The surface this antibody covers centres on a short helix and the loops at either end of it, with arginines from neighbouring helices around the rim. It belongs to an HTH araC/xylS-type domain-containing protein from Sorangium cellulosum.

Target: MDQEGIARSLGMSTRSLQRALKDLGTSFTAQLDEARRGKALDLVRRRDLALQEIAFLLGYVETRHFYRSFRRWTGTTPGEYRRTSVR

Starting antibody Fv: VH: QVQLVQSGAEVKKPGSSVKVSCKASGGSFSNLSVSWVRQAPGQGLEWMGGIFPTYGVTNYAQKFQGRVTITADESTSTAYMELSSLRSEDTAVYYCARRPTLSGSGSGGDGYSFGIWGQGTTVTVSS VL: QSALTQPASVSASPGQSITISCTGTSSDIGDYDLVSWYQQHPGKAPKLLIFDDSNRPSGVSHRFSGSKSGNTASLTISGLQAEDEADYYCSSDGGSFEHVFGTGTKVTVL

Structure prediction before any mutation:
Amino acid sequence: MDQEGIARSLGMSTRSLQRALKDLGTSFTAQLDEARRGKALDLVRRRDLALQEIAFLLGYVETRHFYRSFRRWTGTTPGEYRRTSVR
Amino acid sequence: QVQLVQSGAEVKKPGSSVKVSCKASGGSFSNLSVSWVRQAPGQGLEWMGGIFPTYGVTNYAQKFQGRVTITADESTSTAYMELSSLRSEDTAVYYCARRPTLSGSGSGGDGYSFGIWGQGTTVTVSS
Amino acid sequence: QSALTQPASVSASPGQSITISCTGTSSDIGDYDLVSWYQQHPGKAPKLLIFDDSNRPSGVSHRFSGSKSGNTASLTISGLQAEDEADYYCSSDGGSFEHVFGTGTKVTVL
Repeated sequence: MDQEGIARSLGMSTRSLQRALKDLGTSFTAQLDEARRGKALDLVRRRDLALQEIAFLLGYVETRHFYRSFRRWTGTTPGEYRRTSVR
Repeated sequence: QVQLVQSGAEVKKPGSSVKVSCKASGGSFSNLSVSWVRQAPGQGLEWMGGIFPTYGVTNYAQKFQGRVTITADESTSTAYMELSSLRSEDTAVYYCARRPTLSGSGSGGDGYSFGIWGQGTTVTVSS
Repeated sequence: QSALTQPASVSASPGQSITISCTGTSSDIGDYDLVSWYQQHPGKAPKLLIFDDSNRPSGVSHRFSGSKSGNTASLTISGLQAEDEADYYCSSDGGSFEHVFGTGTKVTVL
């Protein structure tokens, strides 16, 4: 995932994100990952969105990068998570 | 059951623009992407782009980037596709399409598929 | 944007089975890409036959089945009938969220 995708998912300009990352180092990246995790879990539970659409909305360049992140966060795939989630 | 009804056929001159509408009836437009797919005479299907009305986010095929603008009006449940700088090779049938409406009570699936299609709008570009 | 490769035409007699292949690169039809199939009769909008590689929407005949192995998806039509004469397209998200259709296959019932 590139900086433009991250900036889009957070509603920031690319220039603002680059400045924030430079000023804050890796702790900002960890905070961005946690925020993206929370949004992903919420969106995946919504059955009106395709998984590729969720990946796109979260700013991923490719669907496989979203699946890799999701497996890291939850231990499973977005599709399986969606089907086994209790409301 | 959602139906997609498109605007009527258009004849355009090269260099002009066309704007095709796609109105959803019998259901909500919200939270579902709407895509535009065209088909030139005797040719295959070509995805142009789509919009997520609730999020106000568009995604365009690279081939059409800079010439296509896709918008939506949730209050009228209508999506629009505008193609500018028309050429003769833009002569085609333009379809709107979206995912099946089976989400919530059954599976519409995990993939990005087109379960509901408009009737198509013929756009002819000639001098 | 590259199209997915399909045979240009396939023909068979009524009652026979046919299989239409749909081949992409690993980025077009990879592990995480989901394939759908469409039937299109002349002058009509396409109709969804298969989604998520192998699932049939309600109202689609069990004669249609889909599968995927490696970078190739397949649509099988068993018990071929006259009304199956149409164009058939596969599609996927193309790995970069550009939705990609196959080149199309004309099915002729002899």

Every structure and every verdict on binding here comes from computation, not measurement. Numbering is sequential along each chain. Antibody residues carry VH or VL, and all others are the target's. Each variant is compared with the parent sequence, the best design so far.

## VH 110 and VL 32

Problem: True or false: with VH D110T and VL Y32H, predicted binding falls below the parent's.

Solution: True, by a wide margin. The variant cannot be placed reliably on the target. In the parent, VH Asp110 forms salt bridges with Arg82 and Arg83, while VL Tyr32 lies against Arg64 and Tyr67. Threonine has no charge and histidine has a smaller ring, so either could be responsible.

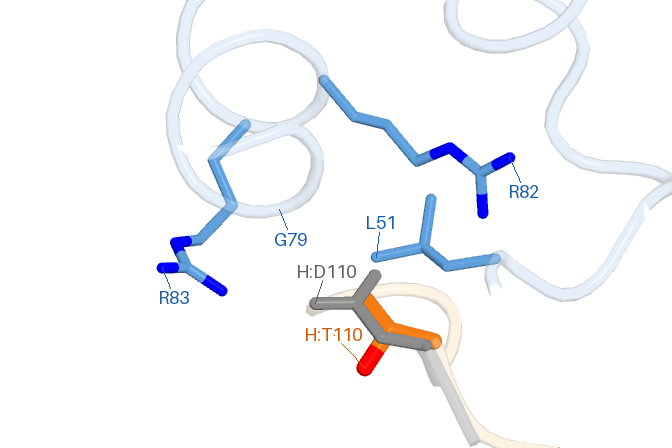
VH D110T near Leu51, Arg82 and Arg83, with the old side chain gray, the new one orange and the target's residues blue. Only one of the repeated predictions is pictured each time, with dashes for its possible hydrogen bonds; the description keeps to bonds found in a majority of the models.

## VH 111 and VL 34

Problem: Does the variant with VH G111Y and VL L34F outperform the parent in predicted binding?

Solution: No, it underperforms badly, and its position is uncertain. VH Gly111 only grazes Ala50 in the parent, and VL Leu34 has no consistent contact. The added rings may simply lack room.

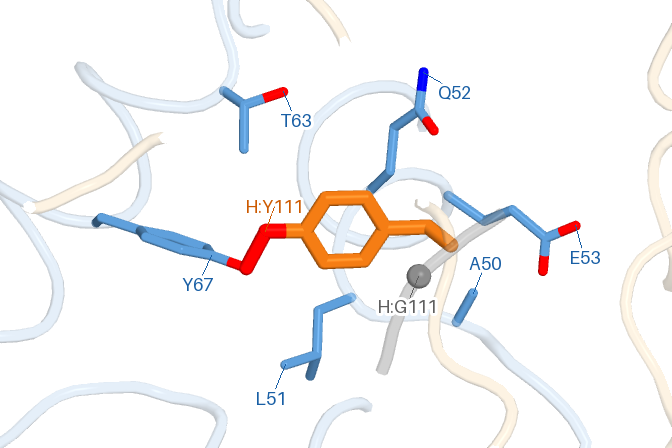
VH G111Y beside Ala50, Leu51, Gln52 and Glu53.

## VH 103 and 111

Problem: With VH S103N and VH G111F, is modelled binding tightened or loosened?

Solution: Greatly loosened, with no dependable placement. VH Ser103 makes no lasting contact in the parent. A ring again replaces VH Gly111, which hints that this part of CDR-H3 needs glycine's smallness or flexibility.

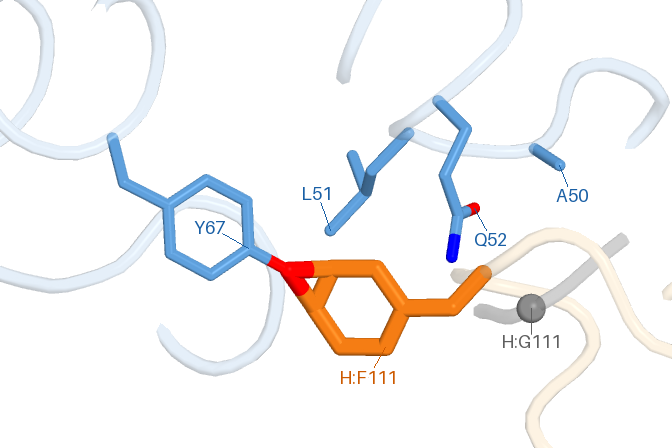
VH G111F beside Ala50, Leu51, Gln52 and Tyr67.

## VH 110 and VL 97

Problem: True or false: VH D110E with VL F97L is expected to bind less well than the parent.

Solution: True, far less well, and the fit is unresolved. Glutamate keeps the charge of VH Asp110 but holds it farther out. VL Phe97 nestles among Gln52, Ala55, Phe56 and the stretch from Tyr60 to Thr63, where leucine probably cannot match a broad, flat ring.

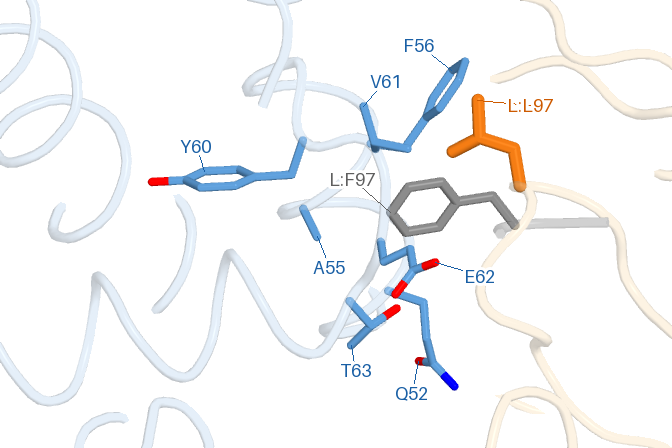
VL F97L among Ala55, Phe56, Tyr60 and Val61, with the variant overlaid on the parent's pose.

## VH 32 and 103

Problem: Does the variant with VH L32I and VH S103F beat the parent in computed binding?

Solution: No, it falls far behind, with no convincing complex. VH Leu32 rests on Asp48 in the parent, and isoleucine's earlier branch may disturb that fit. With VH Ser103 lacking a steady partner, the contacts explain little.

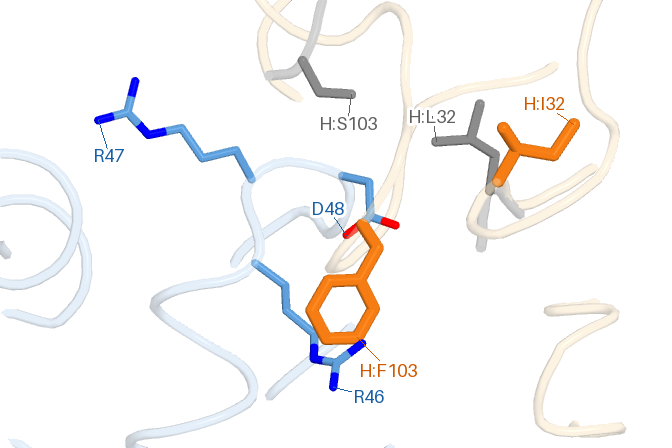
VH S103F and VH L32I with Arg46, Arg47 and Asp48, overlaid on the parent's pose.

## VH 109 and VL 97

Problem: Do VH G109A and VL F97I tighten or loosen predicted binding?

Solution: They loosen it sharply, leaving the orientation in doubt. VH Gly109 brushes Arg82 in the parent, and alanine would restrict its backbone. Isoleucine keeps the greasiness of VL Phe97 but lacks the ring that reaches across its site.

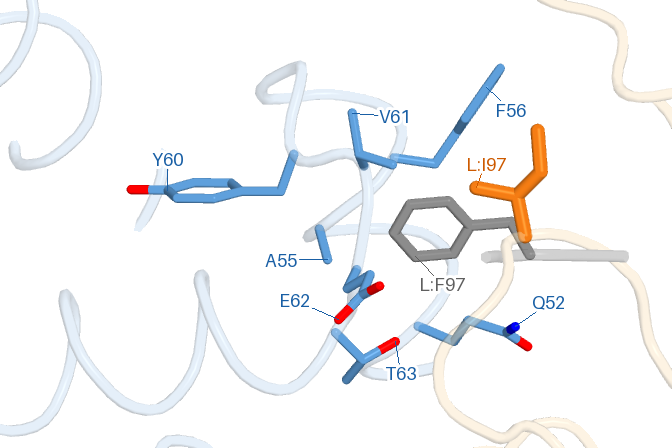
VL F97I among Gln52, Ala55, Phe56 and Tyr60.

## VH 99 and VL 93

Problem: True or false: with VH R99M and VL D93E, modelled binding no longer matches the parent's.

Solution: True, it is far weaker, and no arrangement is trustworthy. VH Arg99 lies on Ala50 and hydrogen bonds to the Asp48 backbone, a bond that methionine's side chain cannot donate. Lengthening VL Asp93 may also crowd its neighbour, Gln52.

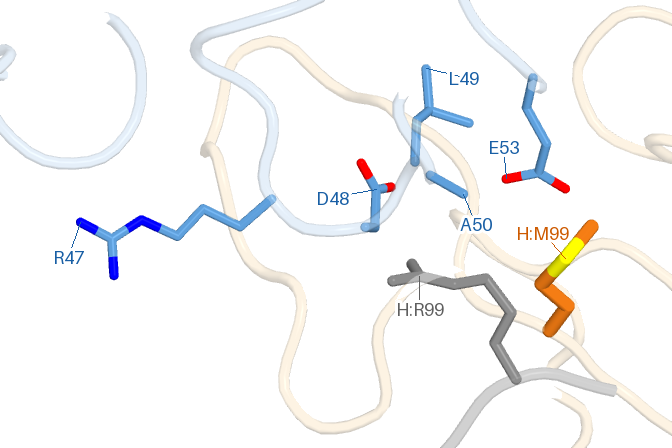
VH R99M near Arg47, Asp48 and Ala50, overlaid on the parent's pose.

## VH 110 and VL 97 again

Problem: Is the variant with VH D110S and VL F97L predicted to outperform the parent?

Solution: No, it underperforms, though less severely than the earlier variants. Its placement is also uncertain. Serine cannot form salt bridges with Arg82 and Arg83, and the VL Phe97 ring is gone. The contacts do not show why serine fares better than glutamate here.

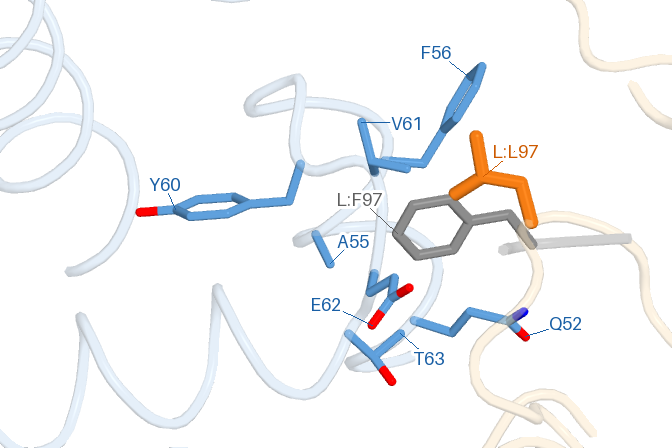
VL F97L with Ala55, Phe56, Val61 and Thr63.

## VH 55 and VL 32

Problem: With VH Y55W and VL Y32K, is the computed grip tighter or looser?

Solution: Much looser, with no settled binding mode. Tryptophan adds bulk where VH Tyr55 meets Leu57. Lysine puts a positive charge where VL Tyr32 lies against Arg64, so repulsion is plausible, on top of the lost ring.

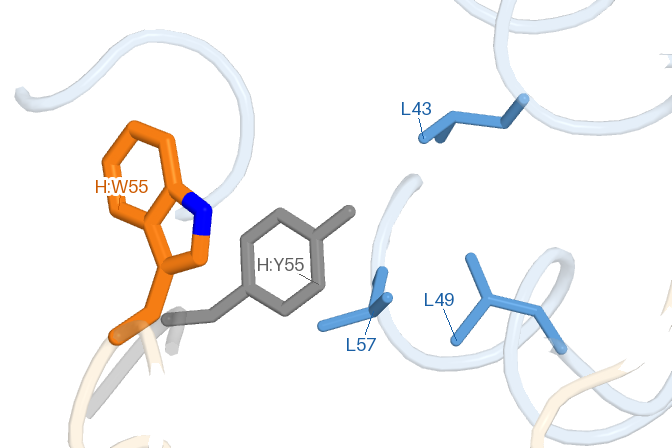
VH Y55W near Leu43, Leu49 and Leu57, overlaid on the parent's pose.

## VH 99 and 110

Problem: True or false: VH R99Y with VH D110P lowers predicted binding.

Solution: True, steeply, and the model cannot dock it with confidence. Both of the parent's charged anchors at these positions are removed. VH Asp110 also pairs backbone to backbone with Leu51, and proline, rigid and lacking an amide hydrogen, may upset that bond.

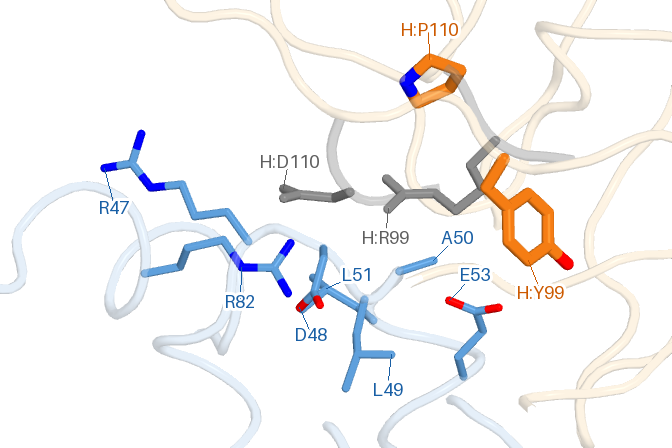
VH R99Y and VH D110P with Asp48, Ala50, Leu51 and Arg82, overlaid on the parent's pose.

## VH 59 and 112

Problem: Does the variant with VH N59W and VH Y112L outperform the parent in modelled binding?

Solution: Yes, it outperforms, and becomes the new parent. VH Trp59 contacts Phe56, as the asparagine did. VH Tyr112 presses on Ala50 and Glu53, whereas leucine only skims them and Gln52. VL Gly95 gains a backbone hydrogen bond with Thr63. The smaller side chain may let the antibody settle differently, though the two substitutions cannot be separated here.

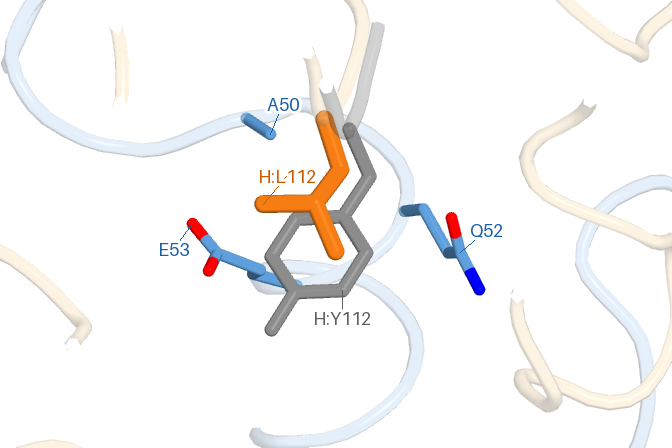
VH Y112L beside Ala50, Gln52 and Glu53.

## VH 52 and 59

Problem: Do VH F52L and VH W59N tighten or loosen expected binding?

Solution: They tighten it, by the look of the model, and both carry forward. VH Leu52 keeps phenylalanine's contacts with Glu53 and Leu57 but loses Leu49. The restored VH Asn59 still meets Phe56, so tryptophan appears dispensable. These contacts do not explain the gain.

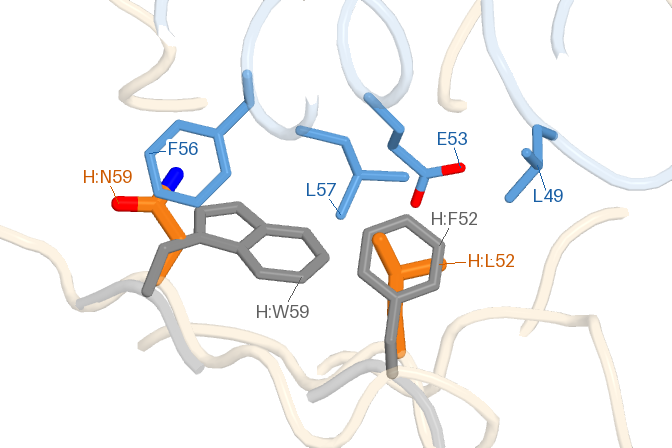
VH F52L and VH W59N with Leu49, Glu53, Phe56 and Leu57.

## VH 32 and VL 96

Problem: True or false: with VH L32Y and VL S96T, predicted binding drops below the parent's.

Solution: True, far below, and the geometry is unreliable. Tyrosine may fit poorly where VH Leu32 meets Asp48. VL Ser96 just reaches Val61, and an added methyl could disturb CDR-L3 next to VL Phe97.

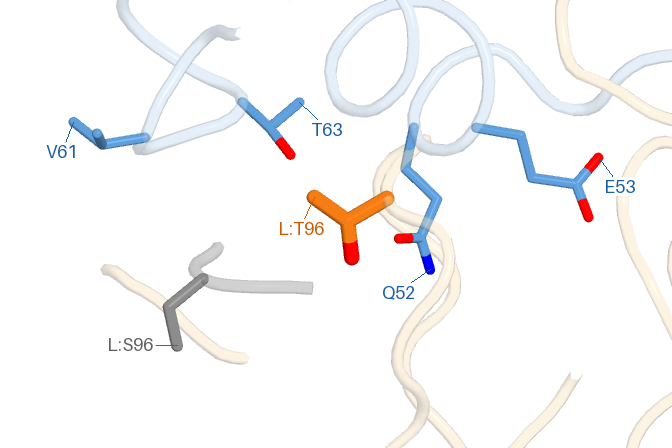
VL S96T near Gln52, Val61 and Thr63, overlaid on the parent's pose.

## VH 32 and VL 97

Problem: Does the variant with VH L32P and VL F97K surpass the parent in computed binding?

Solution: No, it underperforms. VH Pro32 hardly reaches Asp48, and VL Lys97 keeps only faint contact with Phe56 and Val61, probably because a flexible, charged chain is a poor stand-in for the ring. Elsewhere, VL Tyr32 leaves Arg64, and VH Arg99 loses a hydrogen bond to the Arg47 backbone while moving away from the like-charged Arg82.

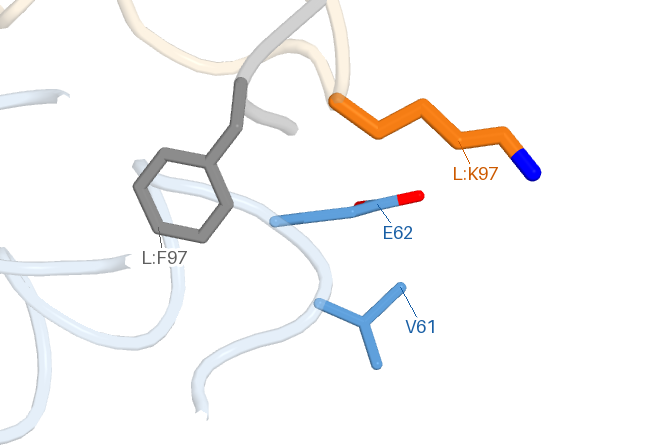
VL F97K near Val61 and Glu62, with the parent overlaid on the variant's pose.

## VH 109 and VL 97 again

Problem: With VH G109E and VL F97L, is predicted binding tightened or loosened?

Solution: Heavily loosened, with no clear fit. Glutamate might seem a good partner for Arg82, but it costs the flexibility of VH Gly109. Any benefit could also be masked by losing the VL Phe97 ring.

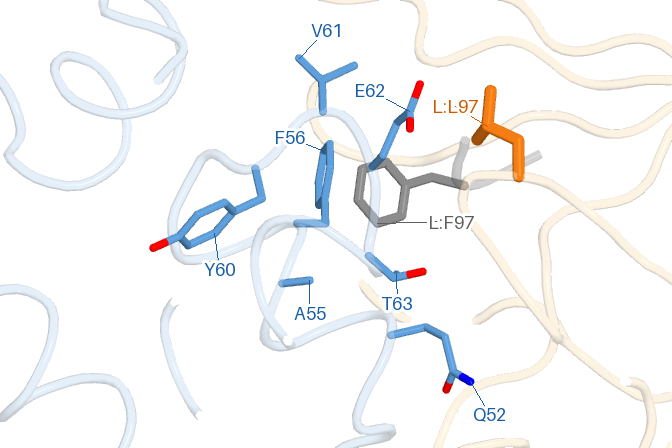
VL F97L with Gln52, Phe56, Tyr60 and Glu62.

## VH 52 and VL 93

Problem: True or false: VH L52F with VL D93T is predicted to bind less well than the parent.

Solution: False; it is predicted to bind better, and both substitutions are kept. The restored VH Phe52 adds Leu49 and Phe56 to leucine's contacts with Glu53 and Leu57. VL Thr93 sits against Gln52, as aspartate did, and adds a hydrogen bond to it through the backbone. VH Tyr55 gains a backbone hydrogen bond to Arg8 and contacts with Ser9 and Lys39. Broader packing and the new bonds probably help, but neither substitution can claim the gain alone.

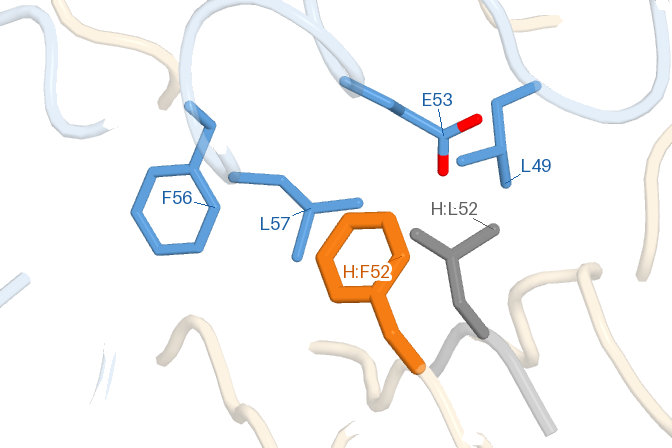
VH L52F among Leu49, Glu53, Phe56 and Leu57.

## What the target wants

That last variant is the best overall, with a confidently modelled interface and far better predicted binding than the start. It differs from the start only by VH Y112L and VL D93T.

Final design: VH: QVQLVQSGAEVKKPGSSVKVSCKASGGSFSNLSVSWVRQAPGQGLEWMGGIFPTYGVTNYAQKFQGRVTITADESTSTAYMELSSLRSEDTAVYYCARRPTLSGSGSGGDGLSFGIWGQGTTVTVSS VL: QSALTQPASVSASPGQSITISCTGTSSDIGDYDLVSWYQQHPGKAPKLLIFDDSNRPSGVSHRFSGSKSGNTASLTISGLQAEDEADYYCSSTGGSFEHVFGTGTKVTVL

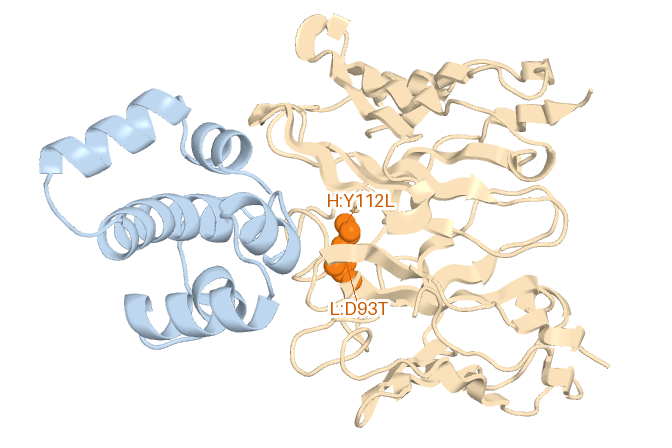
The whole final complex, with the target pale blue, the antibody pale orange and the side chains that differ from the start as orange spheres.

The predictions favor an aromatic ring at VL 97, between Phe56 and the Tyr60 loop, and aspartate at VH 110, facing Arg82 and Arg83 while its backbone pairs with Leu51. They also favor VH Arg99 bonding to the Arg47 and Asp48 backbone, VH Leu32 on Asp48, and VL Tyr32 against Arg64 and Tyr67. Along Phe56 and Leu57, the best design uses hydrophobic CDR-H2 side chains, with phenylalanine at VH 52, although leucine also serves there. Near Ala50 and Gln52, it uses modest, uncharged ones: VH Leu112 and VL Thr93.

The predictions disfavor replacing VH Gly109, putting rings at VH 111, swapping VL Phe97 for an aliphatic or charged residue, and placing lysine beside Arg64. Because every variant changes two positions, these preferences are inferred from patterns across variants.